Substitutions in a nanobody designed against a Lachnospiraceae Spo0A domain protein

The target is a sporulation initiation factor Spo0A C-terminal domain-containing protein from Lachnospiraceae, possibly a single domain of it: MHTKDRIIRQFGITSKYKGYRYLLDAIHIAAENYDECLKVTKDIYPVIAHKYGVTKVSVERDIRTVIEKCWDNNKAYLQELSGYKLSRCPSNSEFIDIIAYKVYCSK

The starting binder is a 117-residue nanobody (VHH): QLQLVESGGGLVQAGGSLRLSCTASGSYDYAGWFRQGPGKEREFVAYINEDGTFTYYADSVKGRFTISRDNAKNTLYLQMNSLKSEDTAVYYCAAYIDVDGTEYLVWGKGTRVTVSS

Predicted starting complex, target first:
């Protein structure tokens, strides 16, 4: 099981969420290109939209839903991963960066 | 309406190379290649962003295929090296255009690639 899959499953999120695969792909792209400092809207969402034949707006929305669920389910674990205090559910970009960094460092 | 025409498909021996082209009738934003093998669903192959500074590949083709674009010619390319029998498919280019803030995905008609053992 890939590191990103193992981490996301700790939030109680499964493939039943449409955005689950989008989020895993976003984390993968961000981790594989971590040194490039990619921007989610400009660089990452288009790849996912293209891959699945959907729009960037749909990708962003469906990822947002999953991230909010991750926050609701286990915000303490997300703070542990980030290494800093999170007073509210992070943006898609921040969440993806937190997880992508962990994946990037585990290589 | 944007038109996309693929060319460069054909019969090639395993281990060989082909270069696919996709000529667009006008400019487009980000784009890429898909393929559909016999009895299989269409699958993602490669992506390139608007200015060609970022590319992304399916794991099955990484290191063997290279996507590129020539925006002056409105043409997208796929260089396919070290071809395998499992690369046999109809290859489609697809490009996004933005019309008044709305994204549209446009597909080409496809070009057939057959890799013989």
């Amino acid at each position: 099981m890939h590191t990103k899959d193992r981490i996301i499953r700790q939030f109680g999120i499964t493939s039943k969420y449409k955005g689950y695969r989008y989020l895993l792909d976003a984390i993968h792209i961000a981790a594989e290109n971590y040194d490039e400092c990619l921007k989610v809207t400009k660089d990452i969402y288009p790849v996912i939209a293209h891959k699945y034949g959907v729009t960037k707006v749909s990708v962003e929305r469906d990822i947002r839903t999953v991230i909010e669920k991750c926050w609701d389910n286990n915000k303490a674990y997300l703070q542990e991963l980030s290494g800093y205090k999170l007073s509210r559910c992070p943006s898609n970009s921040e969440f993806i960066d937190i997880i992508a960094y962990k994946v990037y460092c585990s290589k | 309406q944007l038109q996309l025409v693929e060319s460069g498909g054909g019969l090639v021996q395993a281990g060989g190379s082909l270069r696919l082209s996709c000529t667009a009738s006008g400019s487009y934003d980000y784009a890429g290649w898909f393929r559909q093998g016999p009895g299989k669903e269409r699958e993602f192959v490669a992506y390139i962003n608007e200015d060609g500074t970022f590319t992304y590949y399916a794991d099955s083709v990484k290191g063997r295929f290279t996507i590129s674009r020539d925006n002056a010619k409105n043409t997208l390319y796929l260089q396919m090296n070290s071809l395998k029998s499992e690369d046999t498919a109809v290859y489609y280019c697809a490009a996004y255009i933005d019309v008044d803030g709305t994204e549209y995905l446009v597909w080409g008609k496809g070009t057939r690639v057959t890799v013989s053992s």

The site comprises helical segments of the target and adjoining loops, between His28 and Lys56. In the starting model, binder Phe34, Phe44, Tyr47 and Tyr96 gather around target His50, while binder Phe54 and Tyr56 lie by target Val47. Numbering is sequential along each chain and follows no antibody scheme.

All structures and outcomes are computed rather than measured, and each change in binding reflects how a structure prediction rates the variant's interface. Each trial is compared with the parent, the best design up to that point.

Trial 1 makes the binder substitutions Ala31→Gly + Tyr56→Trp. Ala31 only grazes target His50, and Tyr56 rests against target His28, Ile29 and Val47. The variant ranks higher and becomes the parent. Trp56 keeps the tyrosine's partners and adds target Glu32. Target His50 now hydrogen-bonds to the binder backbone at Ala46 instead of Gly32, and contacts with target Asn33 and Ala49 are lost. The larger indole plausibly covers more of the helix surface, although this trial cannot separate the two substitutions.

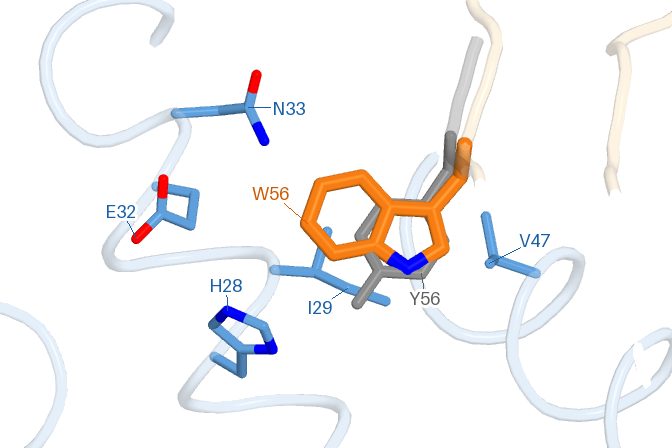
Binder Tyr56→Trp beside target His28, Ile29, Glu32, Asn33 and Val47, with the old side chain gray, the new one orange and target residues blue. Each close-up shows one of several predicted models, with close polar atoms joined by dashes; a bond that most other predictions lack is treated as absent in the text.

Trial 2 tests Phe54→Arg, replacing a ring that lies against target Leu38 and Val47. Predicted affinity decreases sharply. Arg54 forms a salt bridge with target Glu36 but leaves the nonpolar residues, and binder Trp56 loses touch with target Glu32. An ion pair competing with water probably repays little of the lost hydrophobic packing.

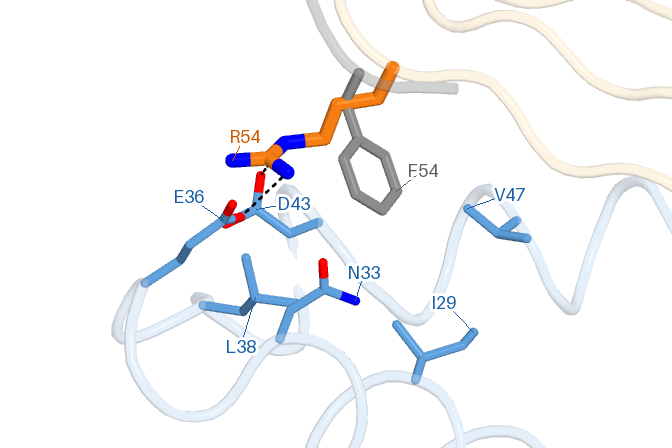
Binder Phe54→Arg with target Asn33, Glu36, Leu38, Asp43 and Val47.

Trial 3 combines Tyr30→Phe + Tyr47→Leu. Both tyrosines contact target Pro46 and His50, and Tyr47 also meets target Val47. This variant ranks far lower, and it cannot be placed reliably on the target. Losing the aromatic face at binder position 47 is the larger chemical change and may be responsible, but a role for the Tyr30 hydroxyl cannot be excluded.

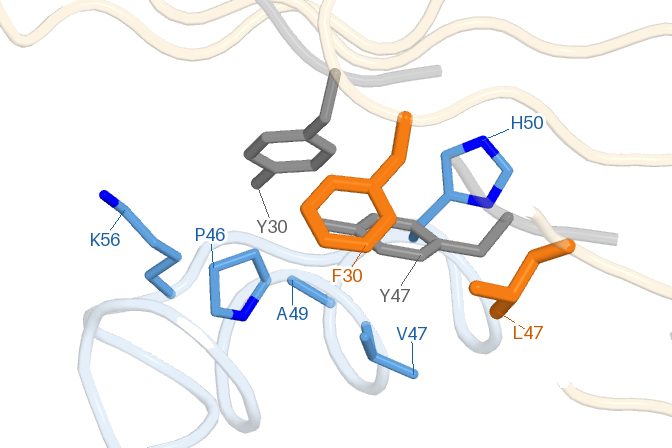
Binder Tyr30→Phe + Tyr47→Leu with target Pro46, Val47, Ala49, His50 and Lys56.

Trial 4 introduces Gly32→Ile, where the binder makes only marginal contact with target His50. The substitution is expected to reduce affinity greatly, and the prediction settles on no clear binding orientation. There may be no room for a bulky, β-branched side chain so close to the histidine and the rings around it.

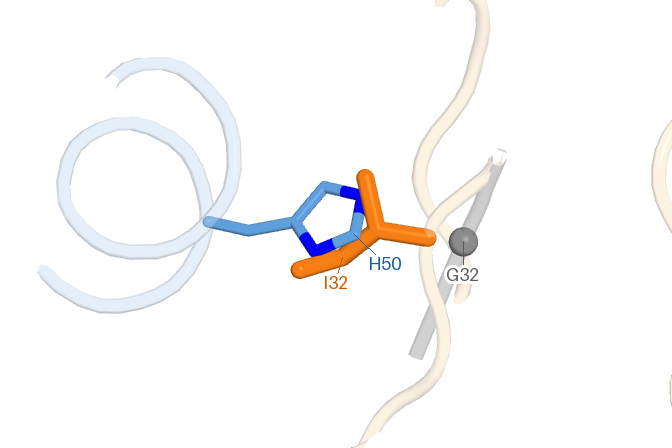
Binder Gly32→Ile near target His50, with the variant laid onto the parent's pose.

Trial 5 pairs Gly32→Ser + Tyr96→His. Gly32 skims target His50, while Tyr96 leans on that histidine and hydrogen-bonds to the backbone of target Ala49 and Val54. The pair ranks lower. Both new residues touch target His50, Ser32 with a hydrogen bond, and binder Lys62 gains a salt bridge to target Glu32. However, the tyrosine's hydrogen bonds disappear, and target His50 parts from binder Phe44 and the Ala46 backbone. The histidine may be seated less well, though either substitution could be the cause.

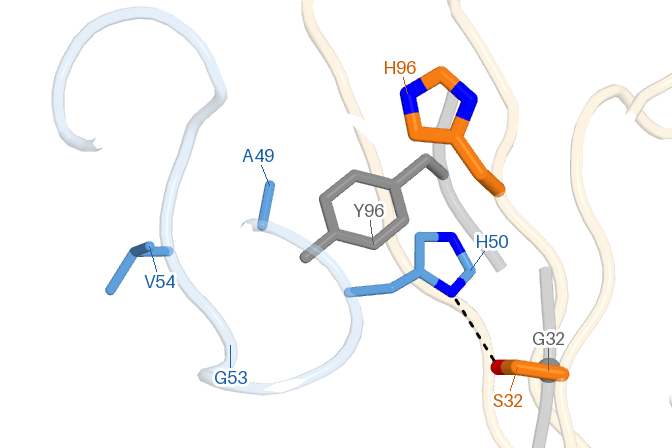
Binder Gly32→Ser + Tyr96→His with target Ala49, His50, Gly53 and Val54.

In trial 6, Phe54→Leu puts an aliphatic side chain in place of the ring covering target Leu38 and Val47. The change is expected to hurt. Leu54 contacts target Asp43 instead of either former partner. Hydrophobicity alone seems insufficient here, perhaps because the patch requires the reach and flat shape of a phenyl ring.

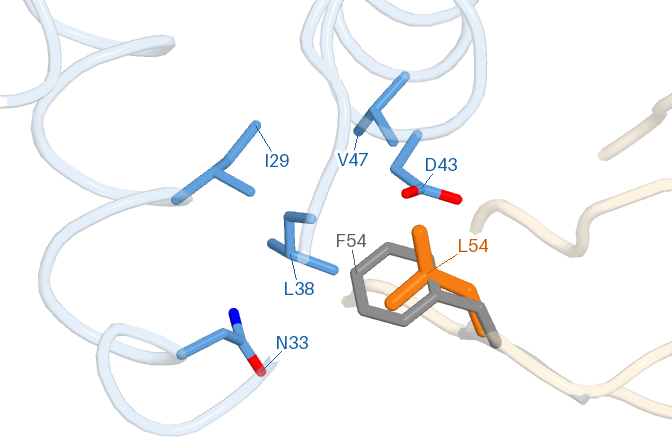
Binder Phe54→Leu with target Ile29, Asn33, Leu38, Asp43 and Val47.

Trial 7 makes Tyr96→Val, removing the ring beside target His50 and the hydroxyl that bonds to the backbone of target Ala49 and Val54. Predicted affinity is essentially unchanged. Val96 hardly reaches the histidine, and binder Phe44, Ala46 and Glu103 also give up interactions. The lost contacts do not explain the neutral result, which suggests that the tyrosine's hydrogen bonds bring little net benefit. The parent is retained.

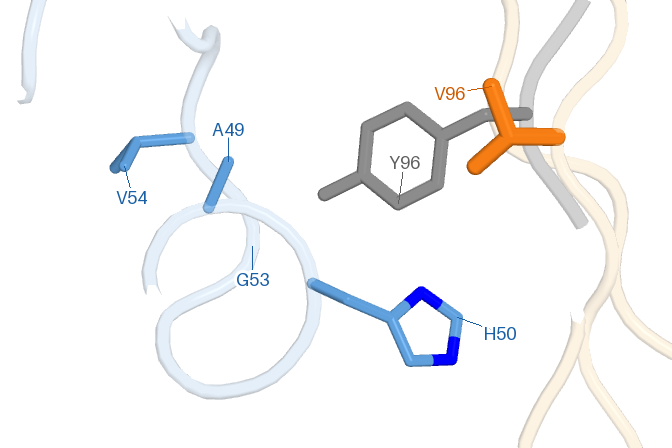
Binder Tyr96→Val with target Ala49, His50, Gly53 and Val54.

Trial 8 tests Ile97→Thr at a position with no persistent contact with the target. Predicted affinity increases, and Thr97 is carried forward with Gly31 and Trp56. The threonine makes no stable contact either, so the interface offers no direct explanation. An indirect effect on the nanobody's third binding loop is possible.

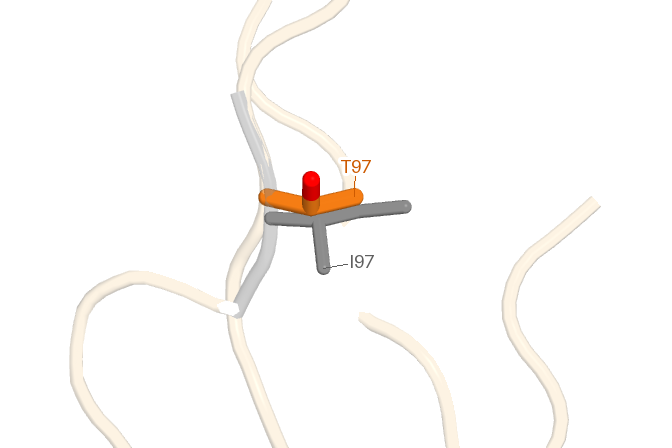
Binder Ile97→Thr, with no target residue close enough to be drawn.

Trial 9 applies Phe54→Arg to the new parent, whose phenylalanine still covers target Leu38 and Val47. The design ranks far lower. Arg54 forms a salt bridge with target Asp43 but also lies against the like-charged target Lys39. The binder shifts, with its Tyr30 moving from target Lys56 to Lys42 and Asp43 and its Phe44 leaving target His50 and Lys51. As in trial 2, new polar contacts apparently fail to replace the ring's packing, and here repulsion may add to the cost.

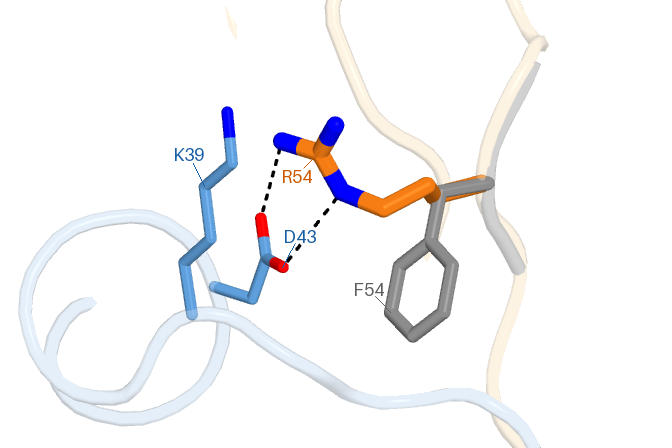
Binder Phe54→Arg with target Lys39 and Asp43, with the parent laid onto the variant's pose.

Trial 10, Trp56→Tyr, restores the starting residue where the indole spans target His28, Ile29, Glu32 and Val47. A large decrease in predicted affinity follows. Tyr56 keeps these partners except Glu32, and binder Tyr30 separates from target Lys56, although binder Tyr96 gains a hydrogen bond to the backbone of target Val54. This reversal isolates position 56 and suggests that the broader tryptophan ring contributes to the gain in trial 1.

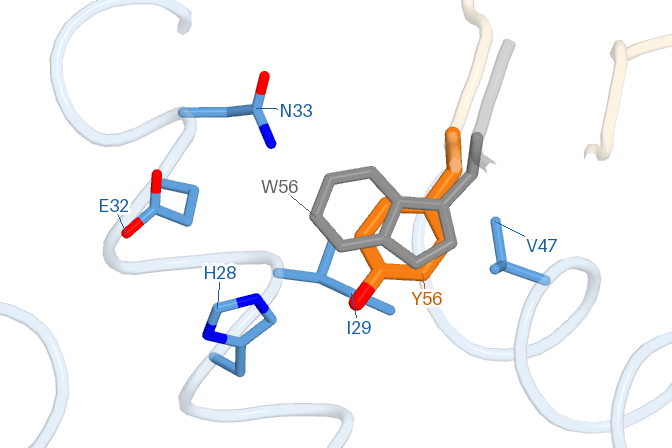
Binder Trp56→Tyr with target His28, Ile29, Glu32, Asn33 and Val47.

Trial 11 makes Trp56→Pro, at the same contact with target His28, Ile29, Glu32 and Val47. It is expected to hurt severely, and the modelled complex is too uncertain for contacts to be assigned. Proline offers little of the indole's surface and, lacking an amide hydrogen, may also disturb the local backbone.

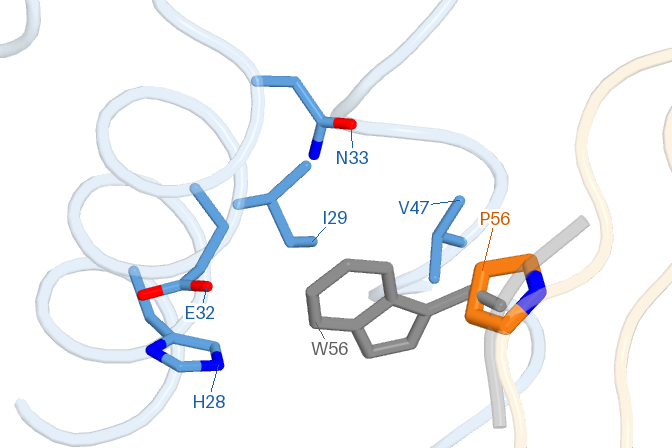
Binder Trp56→Pro with target His28, Ile29, Glu32, Asn33 and Val47.

Trial 12 introduces Tyr96→His alone. In this parent, the tyrosine touches target His50 and hydrogen-bonds to the backbone of target Ala49. The substitution is expected to enhance affinity and joins the parent. His96 lacks the hydrogen bond but fits against target Ala49 and His50, and binder Tyr30 gains contact with target His50. A compact ring may suit this space better than tyrosine while keeping packing that valine cannot. The result points to Ser32 as the likely liability in trial 5, although the parents also differ at position 97.

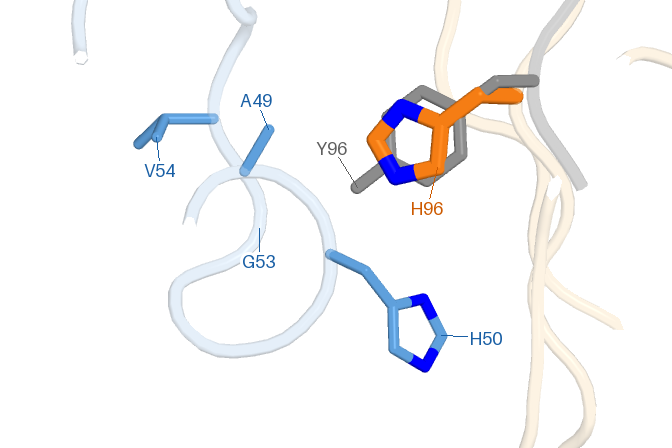
Binder Tyr96→His with target Ala49, His50, Gly53 and Val54.

Trial 13 tests Gly31→Asn, at a glycine that just brushes target His50. The variant ranks far lower. Asn31 touches the histidine just as lightly, so the contacts do not account for the drop. Glycine may permit a backbone conformation or close fit within the binder that a larger residue hinders.

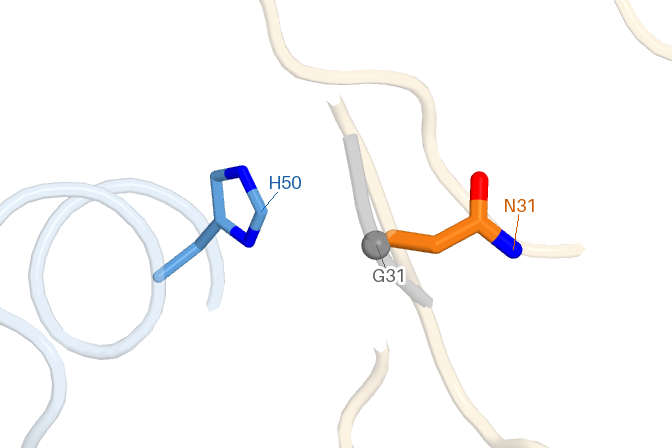
Binder Gly31→Asn near target His50.

Trial 14 combines Trp56→Tyr + Thr102→Ile. Trp56 lies across target His28, Ile29, Glu32 and Val47, whereas Thr102 has no lasting partner on the target. Predicted affinity decreases. Tyr56 retains only target Ile29 and Val47, Ile102 stays out of steady contact, and binder Lys62 forms a salt bridge with target Glu32. The smaller ring is the likely cause, in line with trial 10. Whether Ile102 softens the loss is unclear, because the parents differ.

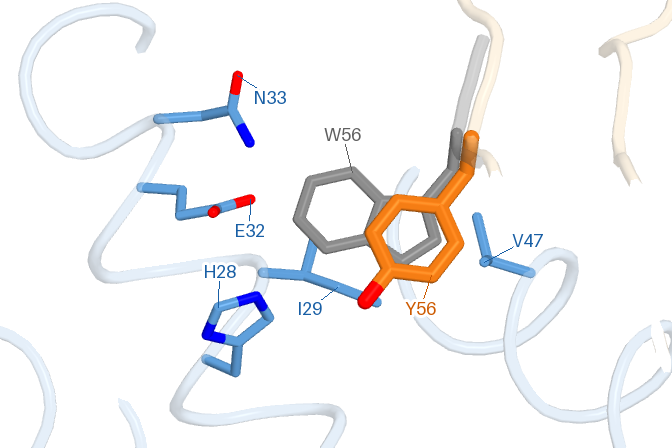
Binder Trp56→Tyr, from the paired substitution, with target His28, Ile29, Glu32, Asn33 and Val47.

In trial 15, Phe54→Ile replaces a ring that now meets target Asn33 as well as Leu38 and Val47. This is expected to reduce affinity strongly. Like leucine, Ile54 leaves the patch and touches target Asp43. Every replacement tried here loses target Leu38 and Val47, which supports the inference that covering them is the phenylalanine's main contribution.

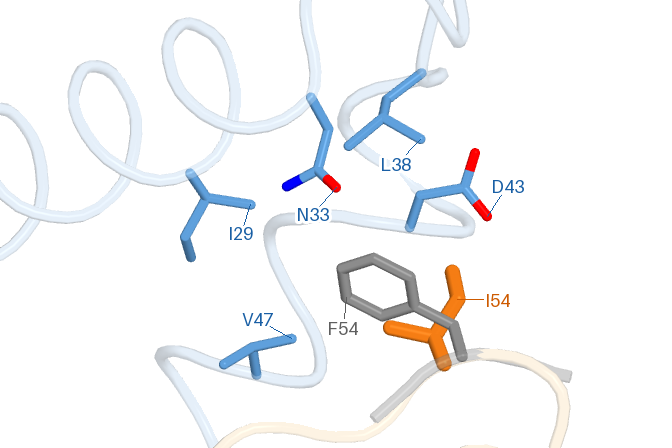
Binder Phe54→Ile with target Ile29, Asn33, Leu38, Asp43 and Val47.

Trial 16 makes Gly31→Tyr + Gly32→Thr, at adjacent glycines in slight contact with target His50. The variant ranks far below the parent and yields no dependable binding geometry. Crowding or lost backbone freedom would fit the earlier results at both positions, but the share of each substitution is unknown.

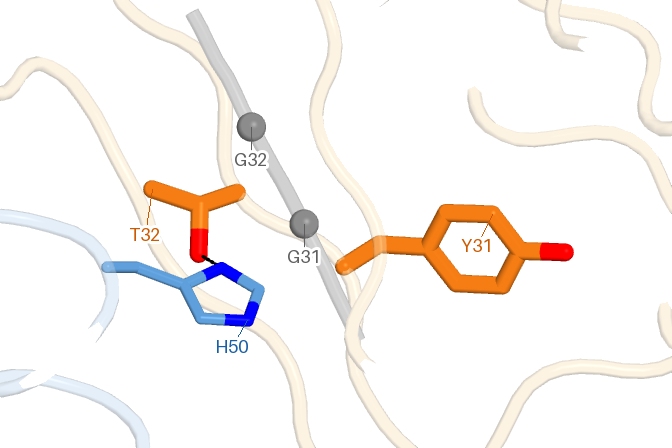
Binder Gly31→Tyr + Gly32→Thr near target His50.

The best design overall comes from trial 12 and carries Ala31→Gly + Tyr56→Trp + Tyr96→His + Ile97→Thr. It ranks far higher than the starting nanobody, and its interface is predicted with confidence.

Its sequence is: QLQLVESGGGLVQAGGSLRLSCTASGSYDYGGWFRQGPGKEREFVAYINEDGTFTWYADSVKGRFTISRDNAKNTLYLQMNSLKSEDTAVYYCAAHTDVDGTEYLVWGKGTRVTVSS

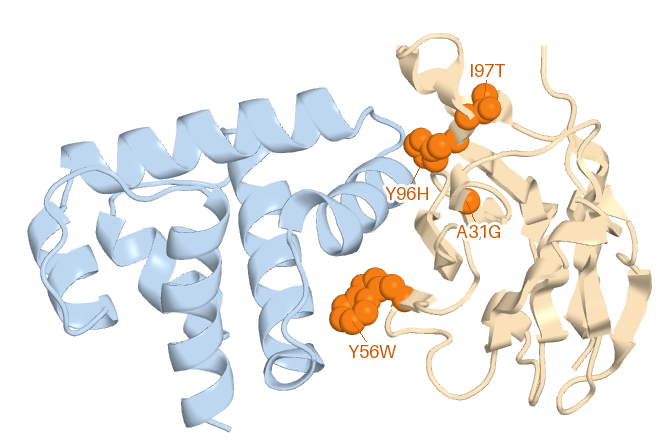
The whole final complex, with the target pale blue, the binder pale orange and side chains that differ from the start as orange spheres.

For this target, the predictions favor broad aromatic coverage of two adjoining patches. On the first, they favor binder Trp56 across target His28, Ile29, Glu32 and Val47, and binder Phe54 against target Asn33, Leu38 and Val47. On the second, binder Tyr30, Phe34, Phe44, Tyr47 and the compact His96 surround target His50, which also bonds to the binder's Ala46 backbone. Binder Glu103 and Leu105 line the adjacent target loop and Lys56, although they, like Phe34 and Phe44, are untested by substitution. Glycine is preferred at binder positions 31 and 32, and threonine at 97, despite little or no direct contact.

The predictions disfavor smaller residues at binder position 56, aliphatic residues or arginine at 54, added bulk at 31 or 32, and the combination Tyr30→Phe + Tyr47→Leu. In these models, a new salt bridge or hydrogen bond does not make up for the loss of a well-fitted ring.